# An antibody Fv against a Deferribacterales anti-sigma factor antagonist

A surface that mixes positive charge with exposed hydrocarbon asks two things of a binder: it must offer partners to the charged groups and cover the nonpolar ones. The site studied here, a largely helical face of an anti-sigma factor antagonist from Deferribacterales, poses this problem with arginines and lysines set among leucines and an isoleucine.

Target sequence: MAFNSENTEFGGKLFETLYPINELDSYNGEELKKYTVEVVSGIDAVIINFTKVSYLNSSGLRELIQILKLMKENNKSFFLTSVNKEIMKIFVSTNLNRLFSIHESNEDAMKSFA

Starting Fv: VH: QVQLQESGAEVMKPGASVKISCKATGYTITDYYMEWMKQRPGGGLEYIGEIYLERDYIYYNEKFKGKATFTADTSSNTAYMQLSSLTSEDSAVYYCARLEEGVLYWGQGTTLTVSS VL: DIELTQSPATLSVTPGDSVSLSCRASQSVLGVLHWYQQKSHEPPRLLIKYDSILESGIPSRFSGSGSGTDFTLSINSVETEDFGMYFCGQVGYLPPTFGGGTKLEIK

Here is the predicted structure of the unmutated complex.
């Protein structure tokens, strides 16, 4: 699955926002992680925007944790945004929302960082 | 910067109740999980439970149901844990901790001594 | 509950020695395992987060590694300030659980 991305400057910080589509599972998560590795040195934070995500499974959650660890290893910030109710239930039911910085919008995430 | 300041040491009688406070500065307590821990002499740490005010969420470890009760006062940015029906087994150091992206940041600890 | 088993219970060393402390989890913790130092009458101090990431302000002689269920905290060339208790904790699953600790003491 392909995903769109964009680079944005806010408050003197550089953000790379990734827009996964439909599923977040082991395959799509691996693609997101690979892309993150390629861009992490050139940015201050990564945002994964869930606007177009309709499905999340346990493998996708594991990939998100791996991306979180990658960002922390590089002393960079990692945000999740625009998570709909159904996907949020998955985070909450596993108690893994406790690991992530989750915001209503990209702008909210960028403001919290700056 | 960010700090958790717990209430001072307590000496209590068996059967009493005690309320331990945890005042946060540098952030708003509604924004993060607040966890509570018990450490008896000899170093073992036990998770008591957690509170997350944004979602009115409280979780108690099964071992502490009926023993511990969590409350908070958002106007004073202070969390509380009440321990009821105290026994000598409740003598311990009690910590509050802020959970930030899967990482715990601890308060100074409150020593509770229950003397019979 | 996920059990964290630490070994050894006590480790006696001379300053300048290098040491390794073990933490074994009863099941995978998704890499959400942290290492703490605790000195007498002090709260736990975070050393290593997510099994291998050094916390800001912690000396580089501390390092962490792990795979699956086996995790190691290493101290290269122990200094006198390093004596105290060390324990691992996991917060990925409820309830969060902690190891019994390893006491690092002067020989």

All structures and effects on binding come from prediction and are plausible estimates, with nothing measured. Residues are numbered sequentially along each chain, not by an antibody convention.

At the start, heavy E35 and E50 form salt bridges with target R98, while heavy Y33 and L99 lie against it. Heavy E101 pairs with target K72 and light D51 with target K69. Light L30 and V32 cover target I65. Each mutant is built on, and compared with, the best design so far, called the incumbent.

## 1. Mutations in CDR-H2, H3 and L1

The first mutant combines heavy R55M, Y57F and E101D with light L30Y. Heavy R55 grazes target V92 and N97, and heavy Y57 grazes target N95. Heavy E101 pairs with target K72 and touches target L99, while light L30 rests on target R62 and I65.

The combination is expected to reduce affinity and is dropped. The Fv docks differently: heavy M55 and F57 meet target L99, heavy D101 brushes target V92, S93 and N95, and light Y30 hydrogen-bonds to target K85. The new contacts apparently do not repay the loss of the original arrangement.

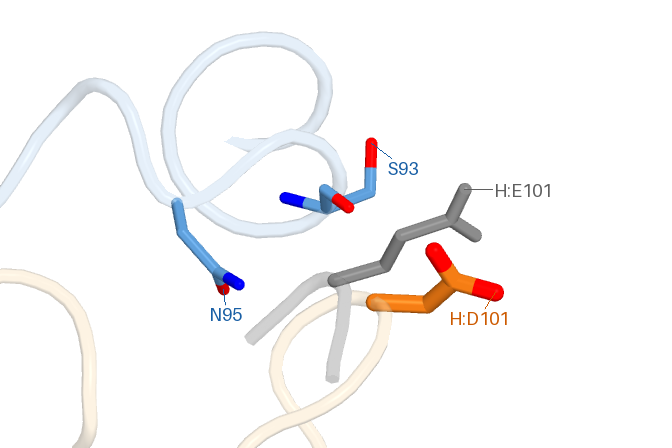
Heavy E101D near target S93 and N95, with the old binder laid onto the new pose; in close-ups the old side chain is gray, the new one orange and the target blue. In every panel, a dashed line is a polar contact in that particular model; the discussion ignores those that don't recur across predictions.

## 2. Mutations in CDR-L1 and L3

Light L30W and L94Y replace leucines that contact target R62 and I65, and target N95, respectively.

Affinity is expected to fall, so the starting design stays. No reliable binding mode emerges. One or both aromatic rings may be too large for the space a leucine fills.

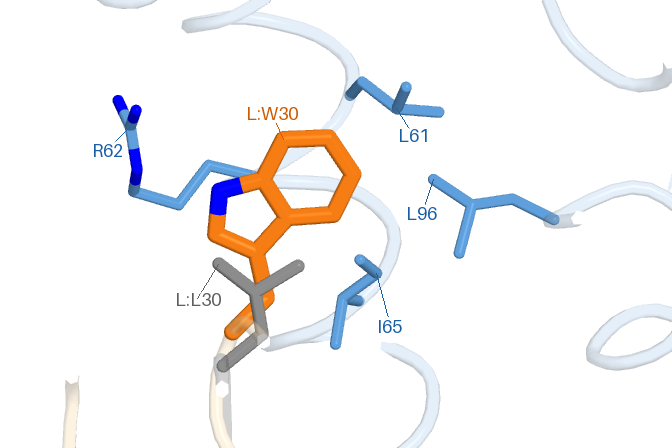
Light L30W with target L61, R62, I65 and L96.

## 3. A mutation in CDR-L3

Light P95E replaces a proline that has no lasting contact with the target.

This change is expected to enhance affinity, and the mutant becomes the incumbent. The glutamate only grazes target N95, but light Y93 now lies against target T94 and L96, and light L94 forms a backbone hydrogen bond with target T94. Heavy E35 and light V91 lose their bonds to target R98, and light Y50 leaves target L68. Removing the proline probably lets the loop settle against the target.

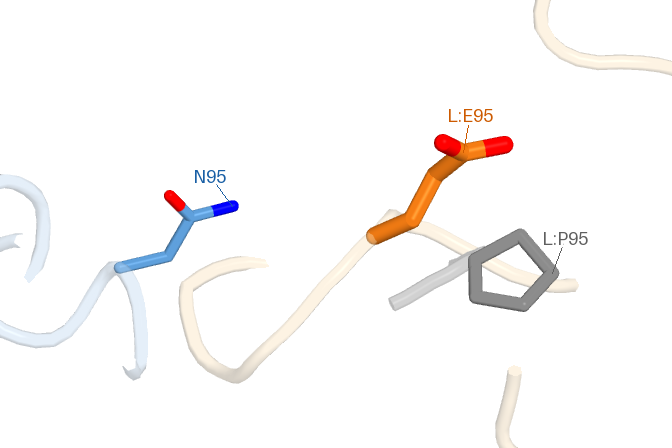
Light P95E with target N95.

## 4. A mutation in CDR-L3

Light L94G removes the side chain of a residue whose backbone hydrogen-bonds to target T94 and N95.

The mutation is expected to reduce affinity and is not kept. The glycine backbone bonds to target R98 instead, and heavy Y33 gains a hydrogen bond to target N97, but light Y93 leaves target T94 and light Y50 leaves target K69. In this incumbent, added flexibility may disturb a loop that is already well placed.

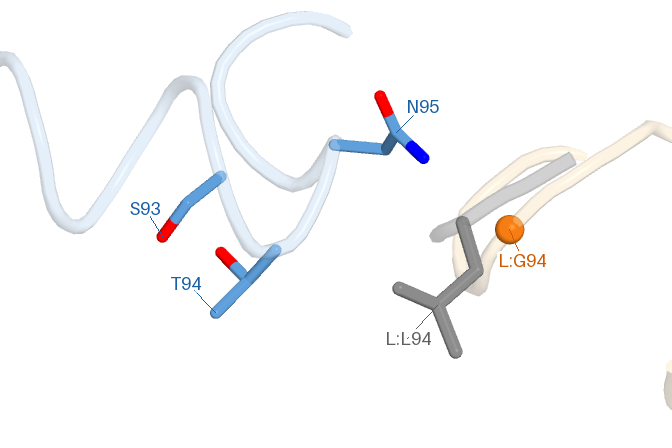
Light L94G with target S93, T94 and N95.

## 5. Mutations in CDR-H3, L2 and L3

Heavy G102R accompanies light Y50R, L94W and E95N. Heavy G102 makes a backbone hydrogen bond with target R98, and light Y50 covers target K69, K72 and L99. Light L94 bonds to target T94 and N95, and light E95 brushes the latter.

A large loss of affinity is expected, and the incumbent stands. The complex cannot be placed with confidence. Bringing arginines toward a positive surface is a plausible cause, although the added bulk could also be responsible.

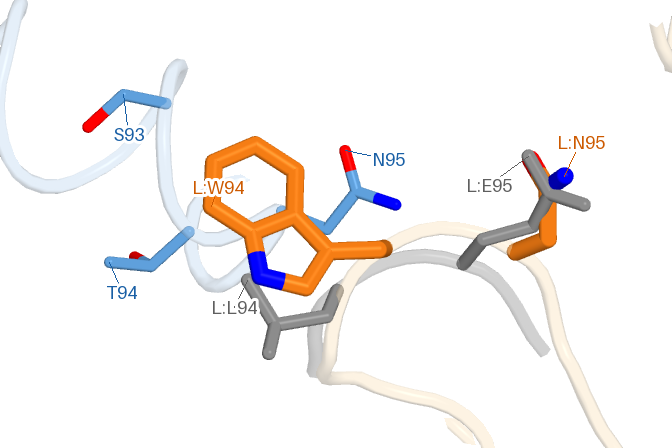
Light L94W and E95N, laid onto the earlier design's pose, with target S93, T94 and N95.

## 6. A mutation in CDR-L1

Light G31A adds a methyl group to a residue at the fringe of target I65 and K69.

Affinity is expected to stay about the same, and the glycine is retained. The alanine still only skims target I65. Light G92 gains a backbone hydrogen bond with target L96, while light Y50 leaves target K69 and light Y93 leaves target L96. These shifts may cancel.

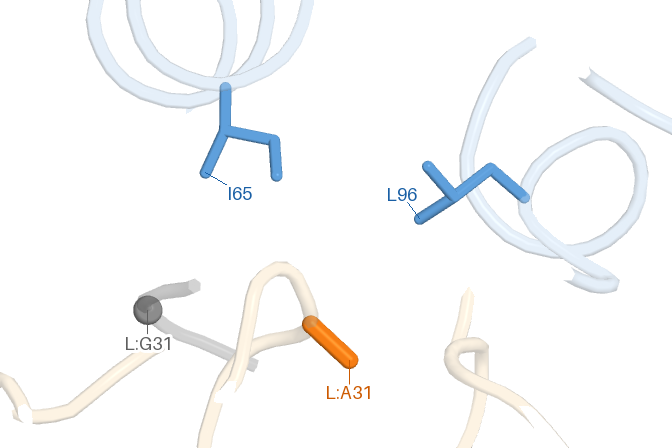
Light G31A with target I65 and L96, the old binder laid onto the new pose.

## 7. Mutations in CDR-H3 and L3

Heavy L99F enlarges a residue lying against target R98. Light Y93E replaces a tyrosine resting on target T94 and L96.

Together they are expected to enhance affinity, and both carry forward. Heavy F99 stays on target R98, while light E93 touches target T94 and makes a backbone hydrogen bond to target N95. Heavy E35 regains its salt bridge, light L30 reaches target L96, and the light G31 backbone bonds to target K69. Light L94 loses its hydrogen bonds, and light Y50 leaves target K69.

An aromatic ring suits arginine's flat guanidinium group, and an acid suits a positive site, so either mutation could explain the gain.

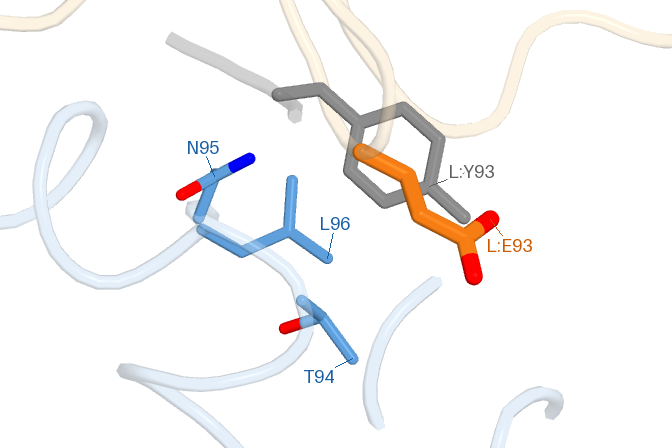
Light Y93E with target T94, N95 and L96.

## 8. A mutation in CDR-H2

Heavy R55F puts an aromatic ring in place of an arginine that only grazes target V92 and N97.

The change is expected to reduce affinity sharply and is discarded. The phenylalanine finds no stable contact. Far from it, light D51 loses its packing against target K69, and light G92 and E93 lose backbone hydrogen bonds to target R98 and N95. This suggests an indirect effect on how the Fv sits.

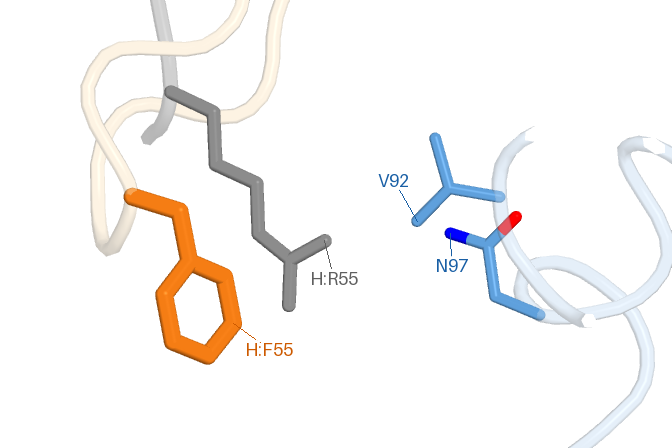
Heavy R55F with target V92 and N97.

## 9. A mutation in CDR-L3

Light P96Q replaces the loop's remaining proline, which lies at the edge of target R98.

Enhanced affinity is expected, making this mutant the incumbent. The glutamine remains marginal to target R98, but heavy E50 now presses against that arginine, while light G92 loses its bond to it. These small changes do not clearly explain the gain; a less constrained backbone may contribute.

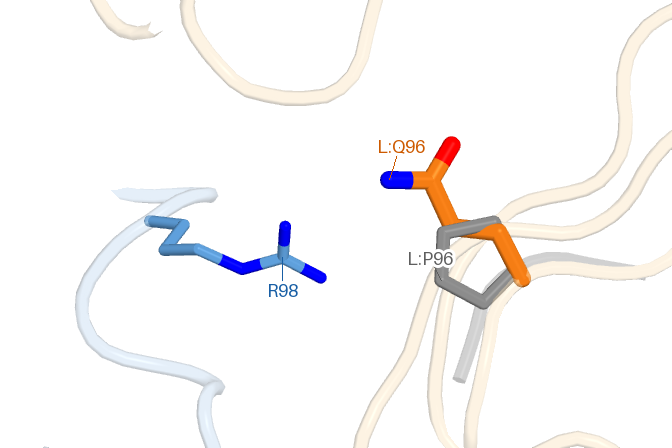
Light P96Q with target R98.

## 10. Mutations in CDR-L2 and L3

This mutant carries light D51N, I53H, G92T and Q96L. Light D51 forms a salt bridge with target K69, and light I53 rests on target K72 and E73. Light G92 skims target T94, N95, L96 and R98, and light Q96 skims the same arginine.

The set is expected to reduce affinity greatly and is rejected. The prediction yields no dependable complex. Neutralizing light D51 removes a charge partner for the lysine, and a threonine may crowd CDR-L3, but neither effect is isolated.

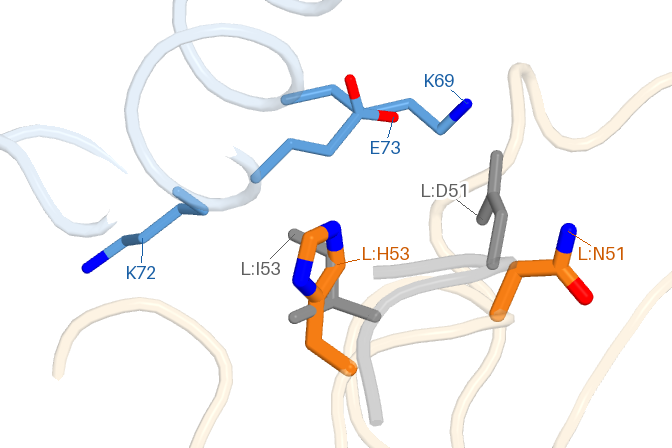
Light I53H and D51N with target K69, K72 and E73.

## 11. Mutations in CDR-H1 and L2

Heavy Y32S shrinks a residue with no steady target contact. Light I53T makes the side chain lying on target K72 and E73 smaller and polar.

A steep drop in affinity is expected, and neither mutation is kept. The docking becomes uncertain, leaving no contacts from which to explain the result or assign it to either change.

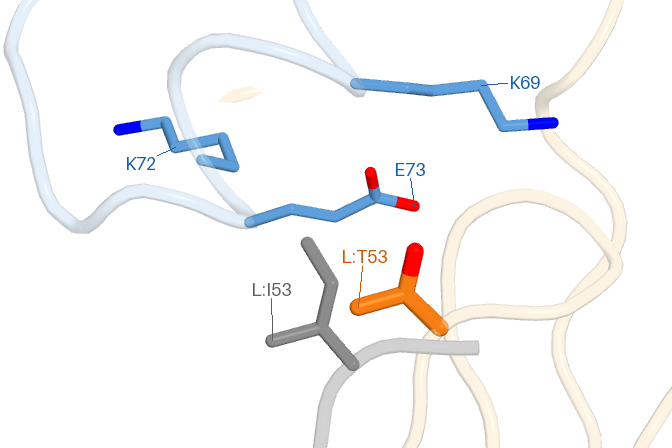
Light I53T with target K69, K72 and E73.

## 12. Mutations in CDR-H1 and H3

Heavy Y33Q and F99D replace the aromatic residues that lie against target R98.

The pair is expected to reduce affinity substantially, leaving the incumbent in place. Heavy D99 does form a salt bridge with target R98, but heavy Q33 hardly reaches it and heavy E50 no longer presses on it. Light G31 and E93 lose contacts with target K69 and T94, although light V32, Y50 and V91 gain packing. With acids already around the arginine, another is probably worth less than aromatic cover.

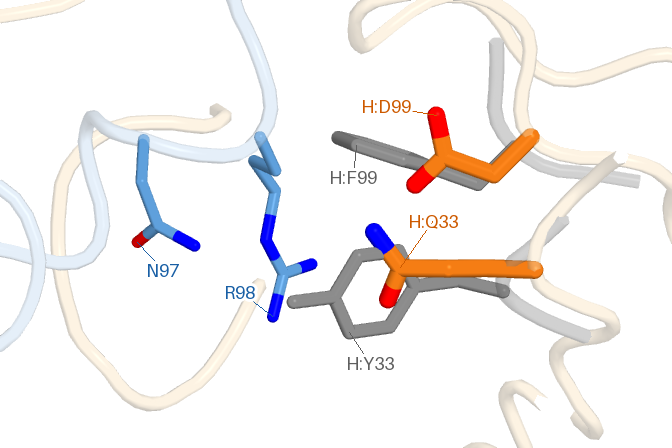
Heavy Y33Q and F99D with target N97 and R98.

## 13. Mutations in CDR-H1, L1 and L2

Heavy Y33G joins light G31N, Y50I and I53R. Heavy Y33 covers target R98, and the light G31 backbone bonds to target K69. Light Y50 and I53 both touch target K72, and the isoleucine also meets target E73.

Affinity is expected to be much lower, so the set is dropped. No binding geometry is credible. Stripping tyrosines from basic residues and placing an arginine beside lysines are both likely liabilities.

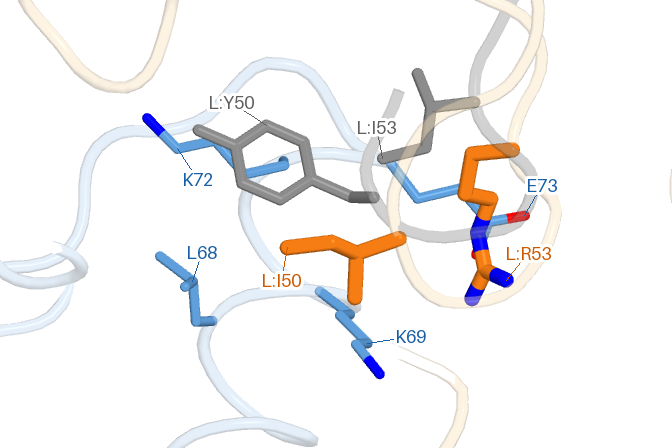
Light I53R and Y50I, laid onto the earlier design's pose, with target L68, K69, K72 and E73.

## 14. Mutations in CDR-H1, L2 and L3

Heavy Y33Q is combined with light Y50W, I53R and G92W. The original residues contact, in order, target R98, target K72, target K72 and E73, and, faintly, target T94 to L96 and R98.

This mutant is expected to reduce affinity severely and goes no further. Its placement on the target is unresolved. Tryptophan may not fit where glycine approaches the target, and the changes at heavy 33 and light 53 repeat earlier possible liabilities.

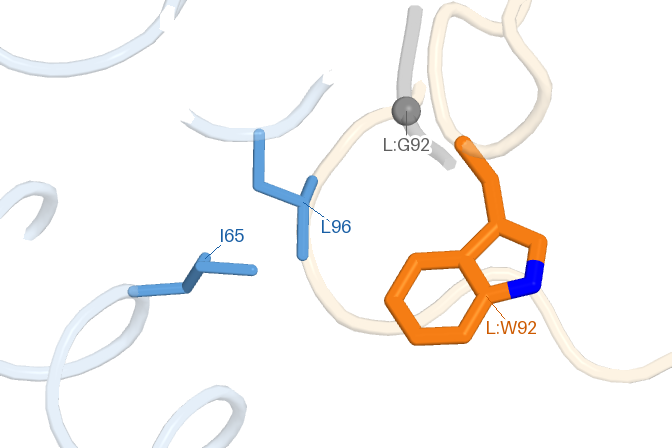
Light G92W, laid onto the earlier design's pose, with target I65 and L96.

## 15. Mutations in CDR-H3 and L3

Heavy E101D shortens the acid paired with target K72. Light E93Y restores the original tyrosine at a position touching target T94.

A large reduction in affinity is expected, and both glutamates stay. The salt bridge and the contact with target T94 both persist, so the contacts do not account for the loss. Poorer reach from aspartate or the removal of a negative charge could contribute.

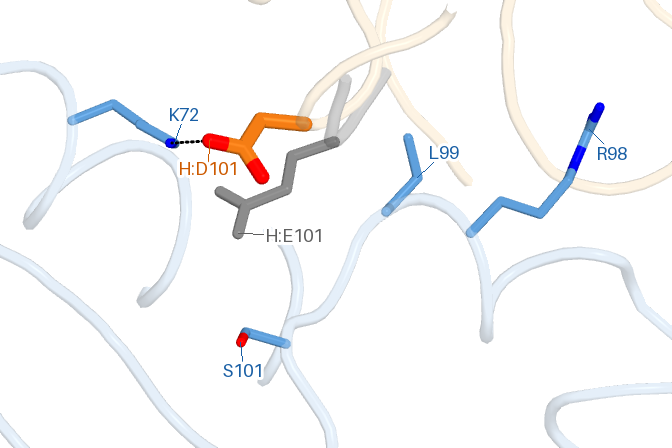
Heavy E101D with target K72, R98, L99 and S101.

## 16. Mutations in CDR-H1, H3, L2 and L3

Heavy D31N and E100V come with light I53T and L94G. Of the original residues, only light I53 has steady target contacts, with K72 and E73.

The combination is expected to enhance affinity, and all four mutations enter the incumbent. Light T53 hydrogen-bonds to both the side chain and backbone of target E73, and the light G94 backbone bonds to target N95. Heavy N31 and V100 stay clear of the target. Heavy G102 regains its backbone bond with target R98, light Y50 reaches target L68, and light V91 meets target L99.

The new hydrogen bonds plausibly help, but no mutation can be credited alone. Both light mutations appeared in earlier losing mutants, so context seems to matter: unlike in mutant 4, light L94 here has no bonds to lose.

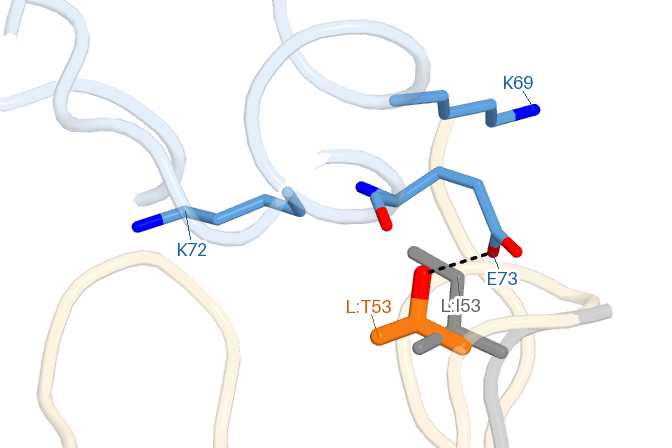
Light I53T with target K69, K72 and E73.

## 17. Mutations in CDR-H1 and H2

Heavy Y32S and D56G trim residues that make no lasting target contact.

Affinity is expected to be essentially unchanged, and the incumbent is retained. Neither replacement engages the target. Heavy Y32S is tolerated here and light I53T is already present, so the loss in mutant 11 probably depends on its sequence background.

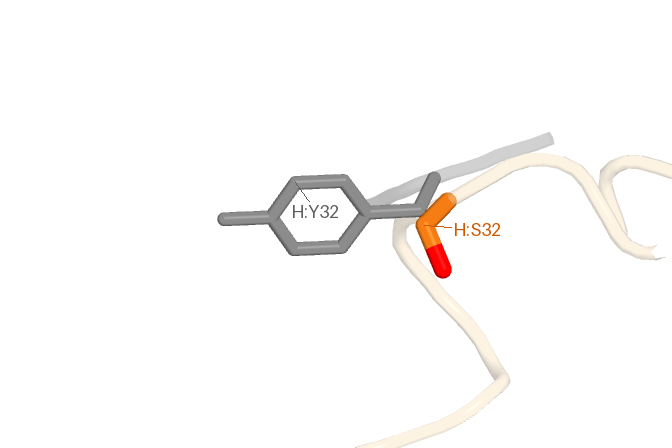
Heavy Y32S, with no target residue close enough to be drawn.

## 18. A mutation in CDR-H2

Heavy R55F is applied to the current incumbent, in which the arginine has no steady target contact.

It is again expected to reduce affinity sharply and is not adopted. The phenylalanine does not engage the target, and light E93 leaves target T94. Contacts explain little here; the arginine may support the Fv's own loop structure.

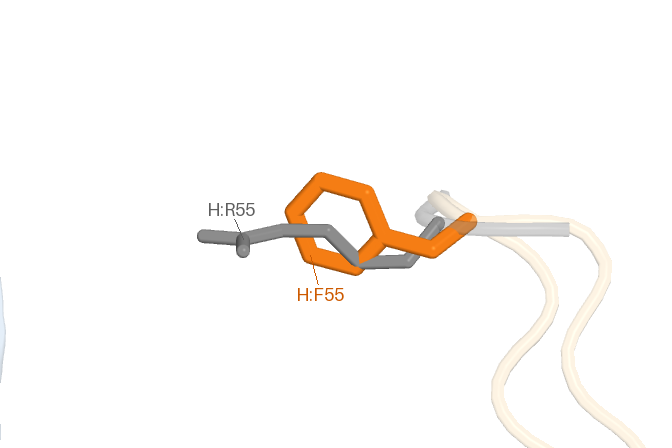
Heavy R55F, with no target residue close enough to be drawn.

## The resulting design and what the site favors

Mutant 16 is the best design, with a confidently modelled interface and much higher expected affinity than the start. It carries heavy D31N, L99F and E100V, and light I53T, Y93E, L94G, P95E and P96Q.

Final Fv: VH: QVQLQESGAEVMKPGASVKISCKATGYTITNYYMEWMKQRPGGGLEYIGEIYLERDYIYYNEKFKGKATFTADTSSNTAYMQLSSLTSEDSAVYYCARFVEGVLYWGQGTTLTVSS VL: DIELTQSPATLSVTPGDSVSLSCRASQSVLGVLHWYQQKSHEPPRLLIKYDSTLESGIPSRFSGSGSGTDFTLSINSVETEDFGMYFCGQVGEGEQTFGGGTKLEIK

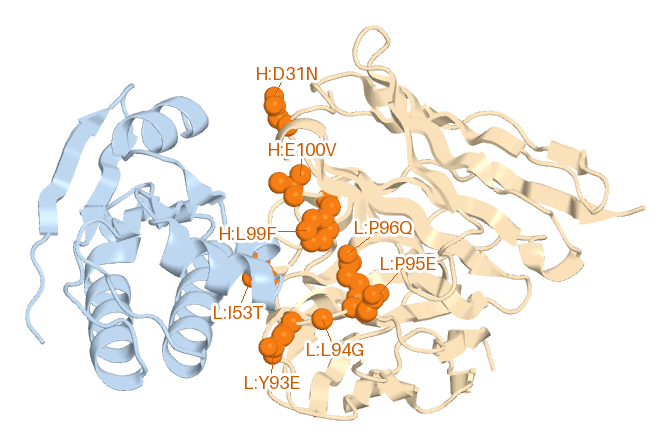
The whole final complex, with the target pale blue, the binder pale orange and side chains that differ from the start as orange spheres.

The predictions favor enclosing target R98 with both acids and rings: heavy E35 and E50 for charge, heavy Y33 and F99 for cover, and heavy G102 for a backbone hydrogen bond. Target K69 and K72 are matched by light D51 and heavy E101, and target E73 by the hydroxyl of light T53. Light L30, V32, Y50 and V91 supply nonpolar surface for target I65, L68, L96 and L99. Beside target T94 and N95, the favored CDR-L3 has glutamate at light 93, glycine at light 94 in this background, and no proline at light 95 or 96.

The predictions disfavor mutants that bring arginines toward the basic residues, add bulky aromatics at light 30, 92 or 94, or strip the rings from target R98, though all of that evidence comes from combined mutations. The clearest single warning is heavy R55F, which is predicted to be very costly even though the arginine hardly meets the target.